User: The target is glycine cleavage system H protein from Planctomycetota.

Target sequence: MGIDESQRFEFAMGDFTAEFPTDRSYAKNHMWALCVQPDRWRFGLTAYAVRLLQDVYFLDWLVEPDSPVAHRAHIGSIESKKAESDLFSPVQGNLVAVNDLALSDPAIINADCYGEGWLIEIAATDEFAKVLLDPDQYADHLITAWDVAQKTIKGQANT

Starting minibinder: QRRRRRRRGDDDDREERLRAALYMAIQILMYLSDDDDDDGNEEEQKEMMERTMRQLKEVKNELNQ

Advisor: All structures and binding outcomes here are predictions, and none comes from a measurement.

User: With the starting design as the template, what does Gln27→Thr/Leu32→Asp do?

Advisor: In the binder's first helix, Gln27 rests against target His30, and Leu32 against target Phe88. The variant is predicted to bind much more weakly. No reliable pose emerges. Placing a carboxylate against an aromatic ring is plausibly costly, though either substitution could be responsible.

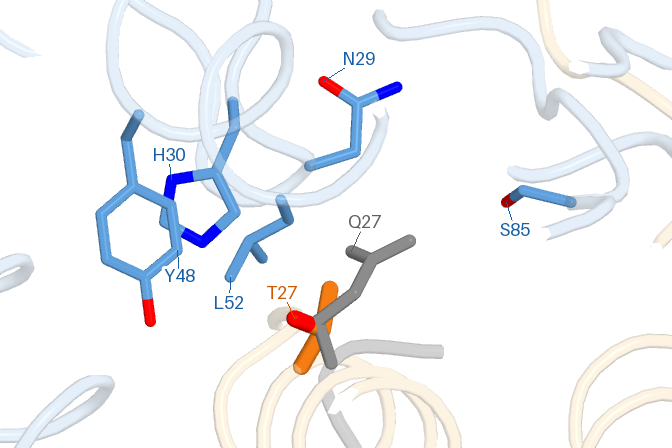
Gln27→Thr overlaid on the template's pose near target His30 and Tyr48, with the old side chain gray, the new one orange and target residues blue. Throughout, dashed lines are the polar contacts of just the one model drawn; the text goes by what most predictions agree on, which may be fewer bonds.

User: What about Arg17→Tyr/Ala20→Arg?

Advisor: Both first-helix residues lie against target Lys82. Predicted binding is far weaker. Tyr17 keeps that contact, while Arg20 reaches target Leu52 and hydrogen-bonds to target Gln54, but also approaches target Arg51. Repulsion between the arginines may outweigh the new contacts, although this step doesn't separate the substitutions.

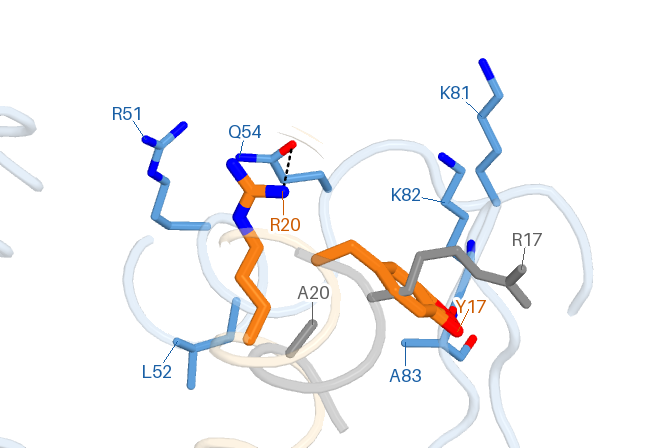
Arg17→Tyr/Ala20→Arg with target Arg51, Leu52, Gln54 and Lys82.

User: And Ile26→Phe/Asp39→Thr?

Advisor: First-helix Ile26 meets target Ala149 and Thr152; Asp39, in the binder's loop, touches target His71 and forms a salt bridge with target Arg72. This pair is expected to bind much more weakly. Phe26 trades Ala149 for target Val148, Thr39 makes no lasting contact, and binder Asp36 loses its salt bridge to target Lys28. An ill-fitting ring, a loosened loop or both could explain it.

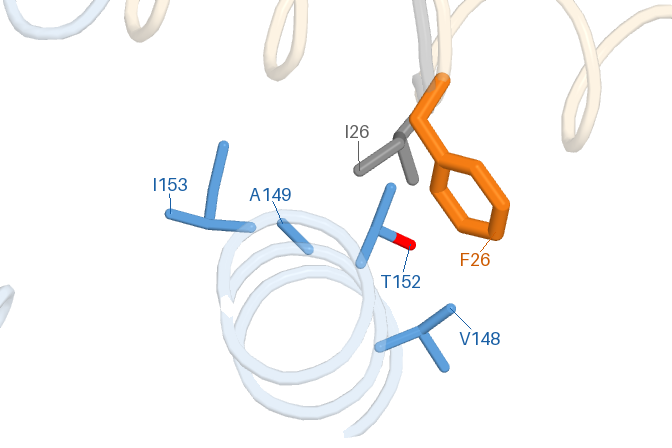
Ile26→Phe beside target Val148, Ala149, Thr152 and Ile153.

User: How does Ile28→Val fare?

Advisor: Ile28, in the first helix, leans on target Phe88. Predicted binding is about the same. Valine still reaches the ring, so the extra methyl group seems dispensable. The template keeps isoleucine.

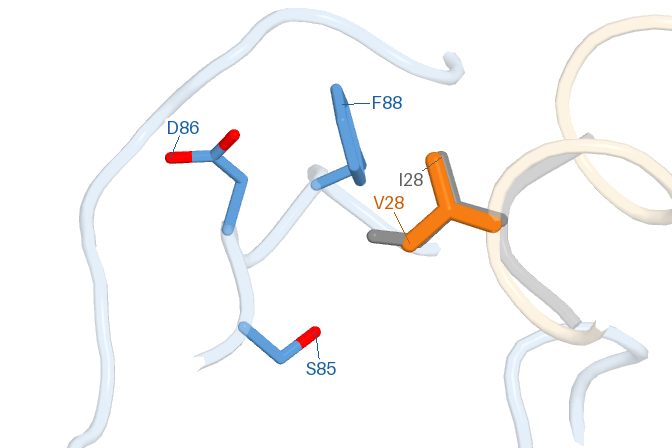
Ile28→Val near target Ser85, Asp86 and Phe88.

User: What happens with Arg17→Lys?

Advisor: Arg17 runs alongside target Lys82. The variant is predicted to bind about as tightly as the template and is not adopted. Lysine preserves the contact, probably because it offers a similar hydrocarbon stem and the same charge.

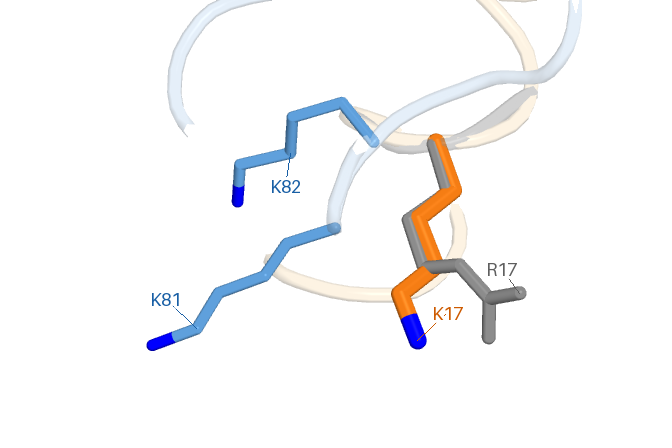
Arg17→Lys beside target Lys81 and Lys82.

User: What does Tyr23→Glu do?

Advisor: First-helix Tyr23 sits among target Leu52, Trp146, Ala149 and Ile153 and hydrogen-bonds to target Gln150. Modelled binding hardly changes. Glu23 retains only Leu52 and Ile153, but binder Arg19 now rests on Ile153, and binder Gln27 gains hydrogen bonds to target His30 and Tyr48. These gains may offset the lost ring. Tyrosine stays in the template.

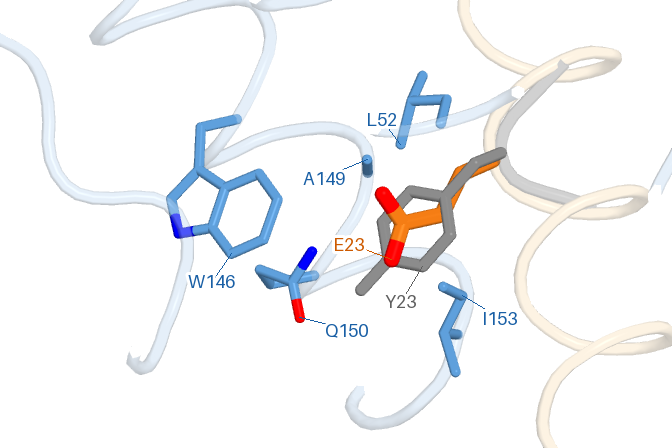
Tyr23→Glu among target Leu52, Trp146, Ala149, Gln150 and Ile153.

User: And Asp39→Glu?

Advisor: Asp39 links the binder's loop to target His71 and Arg72. Predicted affinity stays level, leaving the template as it is. Glu39 holds neither contact steadily, so the salt bridge appears to matter little. That hints that Phe26 was the greater problem in the earlier pair, without proving it.

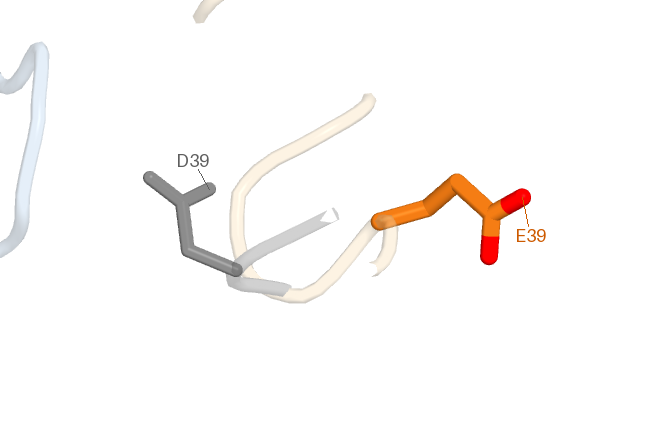
Asp39→Glu with the old binder overlaid on the new pose and no target residue near enough to draw.

User: What about Gln45→Arg?

Advisor: Gln45, in the binder's second helix, touches target Arg72. This variant is predicted to bind more tightly and becomes the template. Arg45 still lies against Arg72, bringing like charges together. Arginines can stack their flat guanidinium groups, but the contacts don't clearly explain the gain.

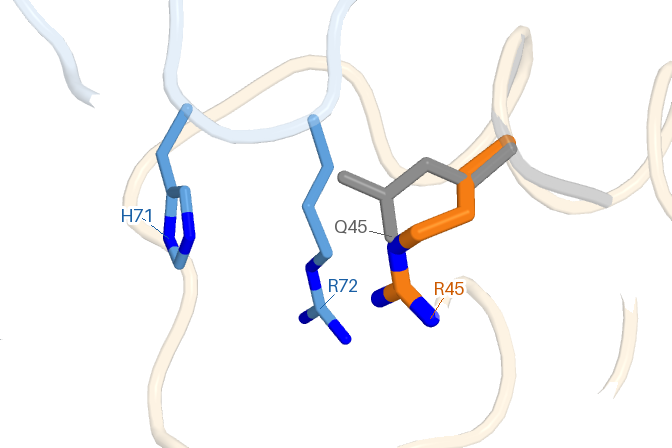
Gln45→Arg beside target His71 and Arg72.

User: How does Gly40→Ser compare?

Advisor: Gly40, in the binder's loop, has no consistent target partner. Computed binding is essentially unchanged. Ser40 grazes target Ala70, and binder Asn41 settles against it too, but these contacts seem too peripheral to matter. Glycine stays.

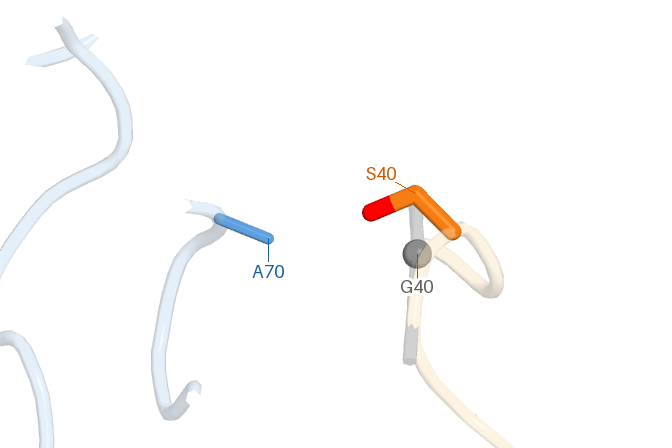
Gly40→Ser near target Ala70.

User: What comes of Tyr31→Phe?

Advisor: Late in the first helix, Tyr31 contacts target Lys28, Asn29, Arg72 and Phe88, and its hydroxyl bonds to the backbone of target Ser89. The variant is predicted to bind about equally well and is not kept. Phe31 loses the Ser89 bond but preserves the packing and a backbone hydrogen bond to Arg72, while binder Asp13 gains a salt bridge to target Lys82. The ring probably matters more than the hydroxyl.

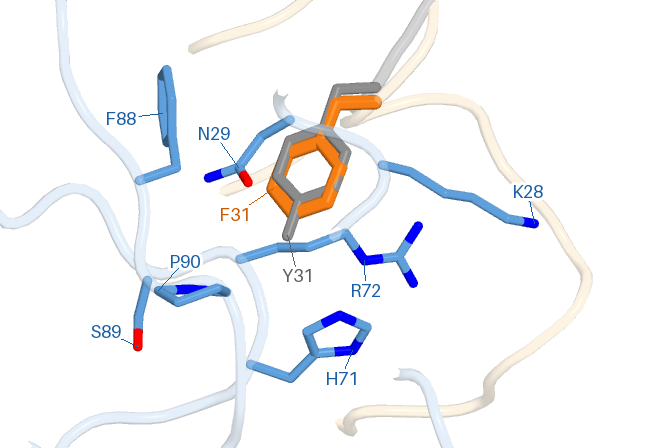
Tyr31→Phe among target Lys28, Asn29, Arg72, Phe88 and Ser89.

User: And Arg19→Ile/Lys60→Phe?

Advisor: First-helix Arg19 only brushes target Ile153, and second-helix Lys60 rests on target Gln156. The pair is predicted to bind more tightly, and both substitutions enter the template. Ile19 has no stable target contact, whereas Phe60 covers target Thr152, Ile153 and Gln156. Burying more of that helix under a nonpolar ring is a plausible reason, though neither substitution is tested alone.

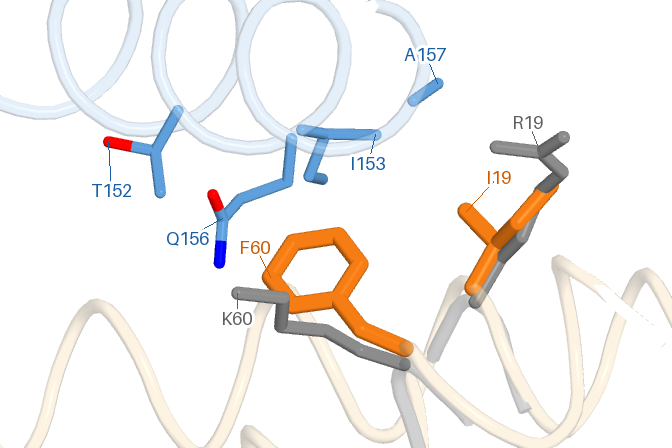
Arg19→Ile/Lys60→Phe with target Thr152, Ile153 and Gln156.

User: What does Leu32→Val do?

Advisor: Leu32 presses against target Phe88 and makes a backbone hydrogen bond to target Arg72. With valine, the design is predicted to bind far more weakly. Val32 scarcely reaches either residue, and binder Glu44 loses its hydrogen bond to the backbone of target His74. The site seems to need leucine's reach, and beta-branched valine may also suit the helix less well.

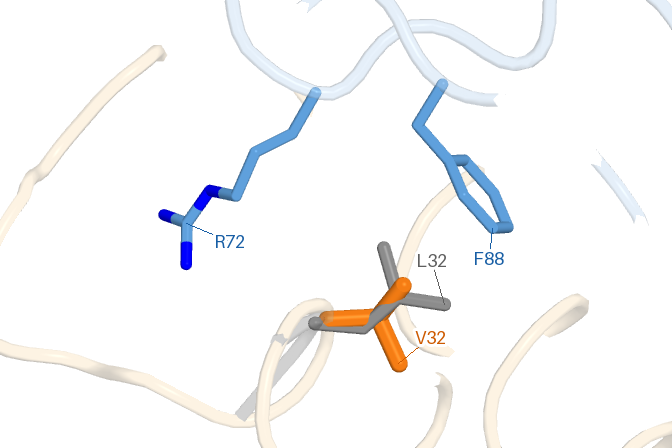
Leu32→Val beside target Arg72 and Phe88.

User: How does Tyr31→Phe fare on the current template?

Advisor: Tyr31 still sits among target Lys28, Asn29, Arg72 and Phe88, bonded to the backbone of target Ser89. Again, predicted binding holds steady. Phe31 gives up that bond and keeps the rest, supporting the idea that the hydroxyl is optional. The template retains tyrosine.

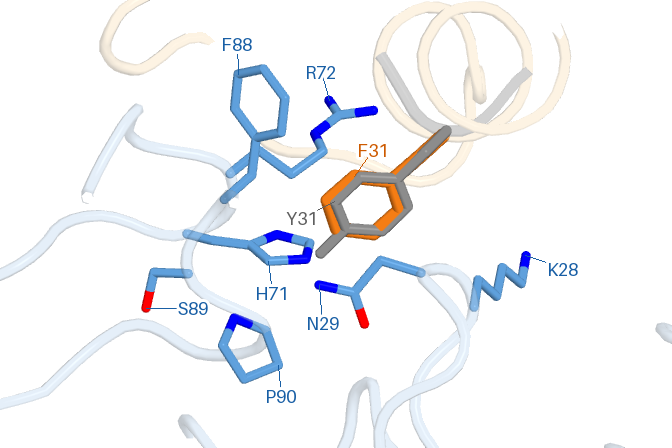
Tyr31→Phe with target Lys28, Asn29, Arg72, Phe88 and Ser89.

User: What about Ala21→Ile?

Advisor: Ala21, in the first helix, just skims target Ala83. The variant is expected to bind much as the template does and is set aside. Ile21 makes fuller contact with Ala83, while binder Asp39 loses its salt bridge to target Arg72. There appears to be room for a larger side chain, with little net reward.

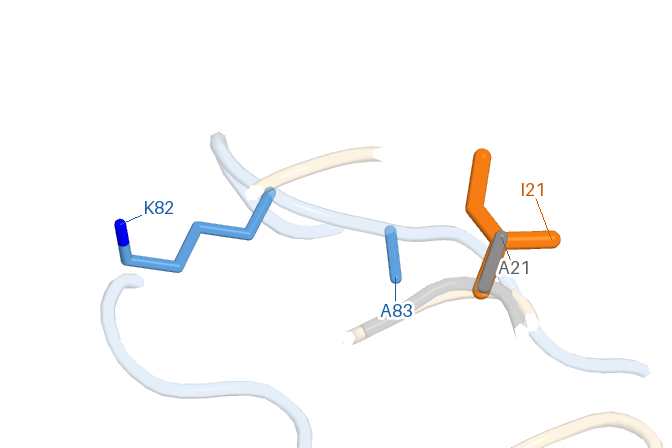
Ala21→Ile near target Lys82 and Ala83.

User: And Gln27→Phe/Leu32→Lys?

Advisor: Gln27 meets target His30, and Leu32 engages target Phe88 and Arg72. Predicted binding weakens sharply, and the binder cannot be placed with confidence. Phenylalanine may crowd the His30 site, while lysine puts a charge where a nonpolar group met Phe88. Their effects cannot be separated.

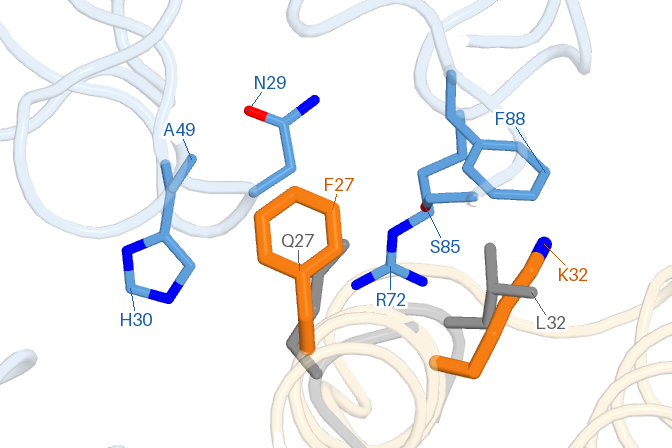
Gln27→Phe/Leu32→Lys with target His30, Arg72 and Phe88.

User: What happens with Met24→Val/Leu32→Lys?

Advisor: First-helix Met24 nestles against target Leu52, Leu53 and Ser85, while Leu32 contacts target Phe88 and Arg72. This variant is also predicted to bind much more weakly, with no dependable pose. Valine may be too short to replace methionine, but Lys32, shared with the previous step, could account for the loss by itself.

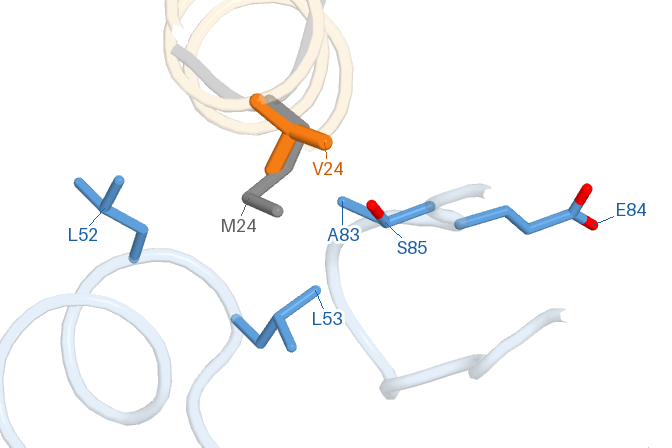
Met24→Val near target Leu52, Leu53 and Ser85.

User: How about Arg17→Met?

Advisor: Arg17 still lies along target Lys82. No real change in binding is predicted, so arginine remains. Methionine keeps the contact, as lysine did, suggesting that a long side chain serves here with or without a charge.

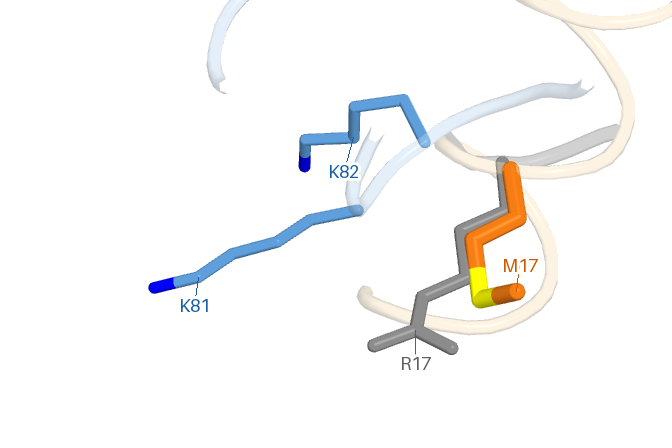
Arg17→Met beside target Lys81 and Lys82.

User: What does Gln27→Lys/Met30→Lys do?

Advisor: Gln27 touches target His30, and Met30, a helical turn away, rests on target Ala145 and Val148. The pair is predicted to bind far more weakly. Without a trustworthy pose, the new contacts are unknown, but burying two charges would likely be expensive. Either lysine could be the main cause.

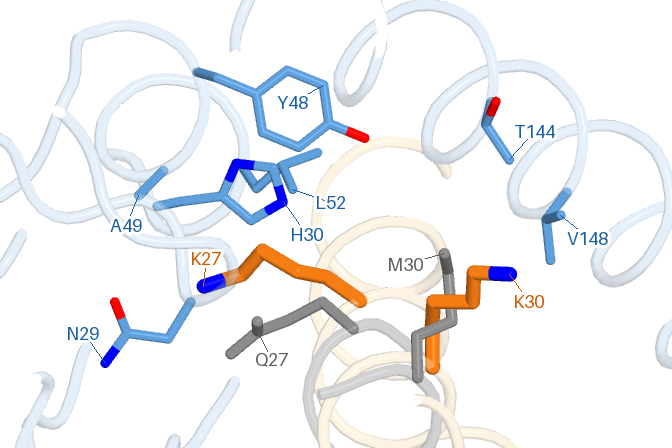
Gln27→Lys/Met30→Lys with target His30, Tyr48, Thr144 and Val148.

User: And Asp36→Tyr?

Advisor: In this template, Asp36 of the binder's loop has no persistent target contact. The variant is predicted to bind more tightly and becomes the template. Tyr36 lies against target His71, Arg72 and Val131, and binder Asp38 gains a hydrogen bond to His71. The broad ring probably anchors the loop on a surface that aspartate left uncovered.

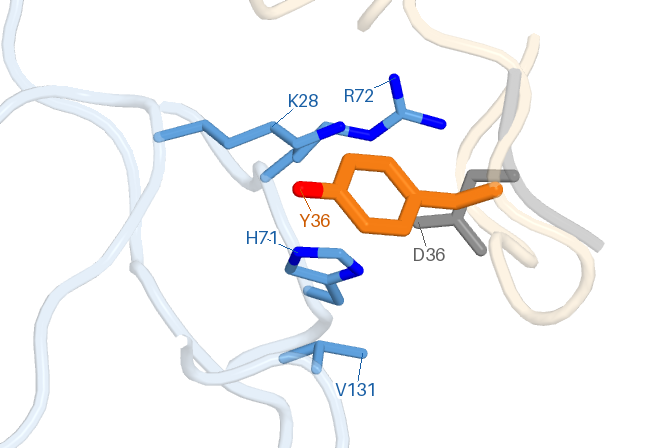
Asp36→Tyr among target Lys28, His71, Arg72 and Val131.

User: Which design is best overall?

Advisor: It carries Arg19→Ile/Asp36→Tyr/Gln45→Arg/Lys60→Phe and is predicted to bind much more tightly than the starting design, with a confidently modelled interface.

Final sequence: QRRRRRRRGDDDDREERLIAALYMAIQILMYLSDDYDDDGNEEERKEMMERTMRQLKEVFNELNQ

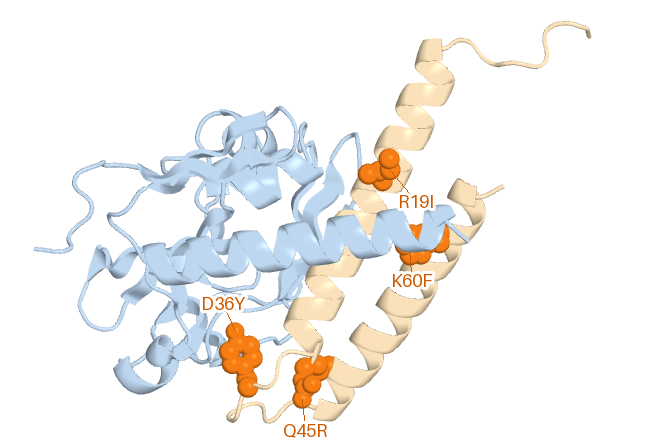
The final complex, with the target pale blue, the binder pale orange and side chains that differ from the start as orange spheres.

User: What does this target want from a binder?

Advisor: The predictions favor a largely nonpolar first helix spanning two patches. On one, binder Leu22, Tyr23, Met24, Ile26 and Met30 cover target Leu52, Leu53 and the helix from Ala145 to Ile153. On the other, binder Ile28, Tyr31 and Leu32, joined by second-helix Met48, surround target Phe88. Leucine at 32 has the clearest support, since even valine is predicted to weaken binding greatly. Binder Glu16, Asp34 and Arg51 add salt bridges to target Lys82, Lys28 and Asp86, respectively, though no step tests them.

The predicted gains come around this core: tyrosine at binder position 36, arginine at 45, and phenylalanine at 60 together with isoleucine at 19. The binder also tolerates lysine or methionine at 17, isoleucine at 21, glutamate at 23 or 39, valine at 28, phenylalanine at 31 and serine at 40.

The predictions argue against shortening binder Leu32. With less certainty, because the evidence comes from paired substitutions, they also disfavor a charge at binder position 30 or 32, arginine at 20 near target Arg51, and a bulky ring at 26, and they favor keeping binder Met24 and Gln27.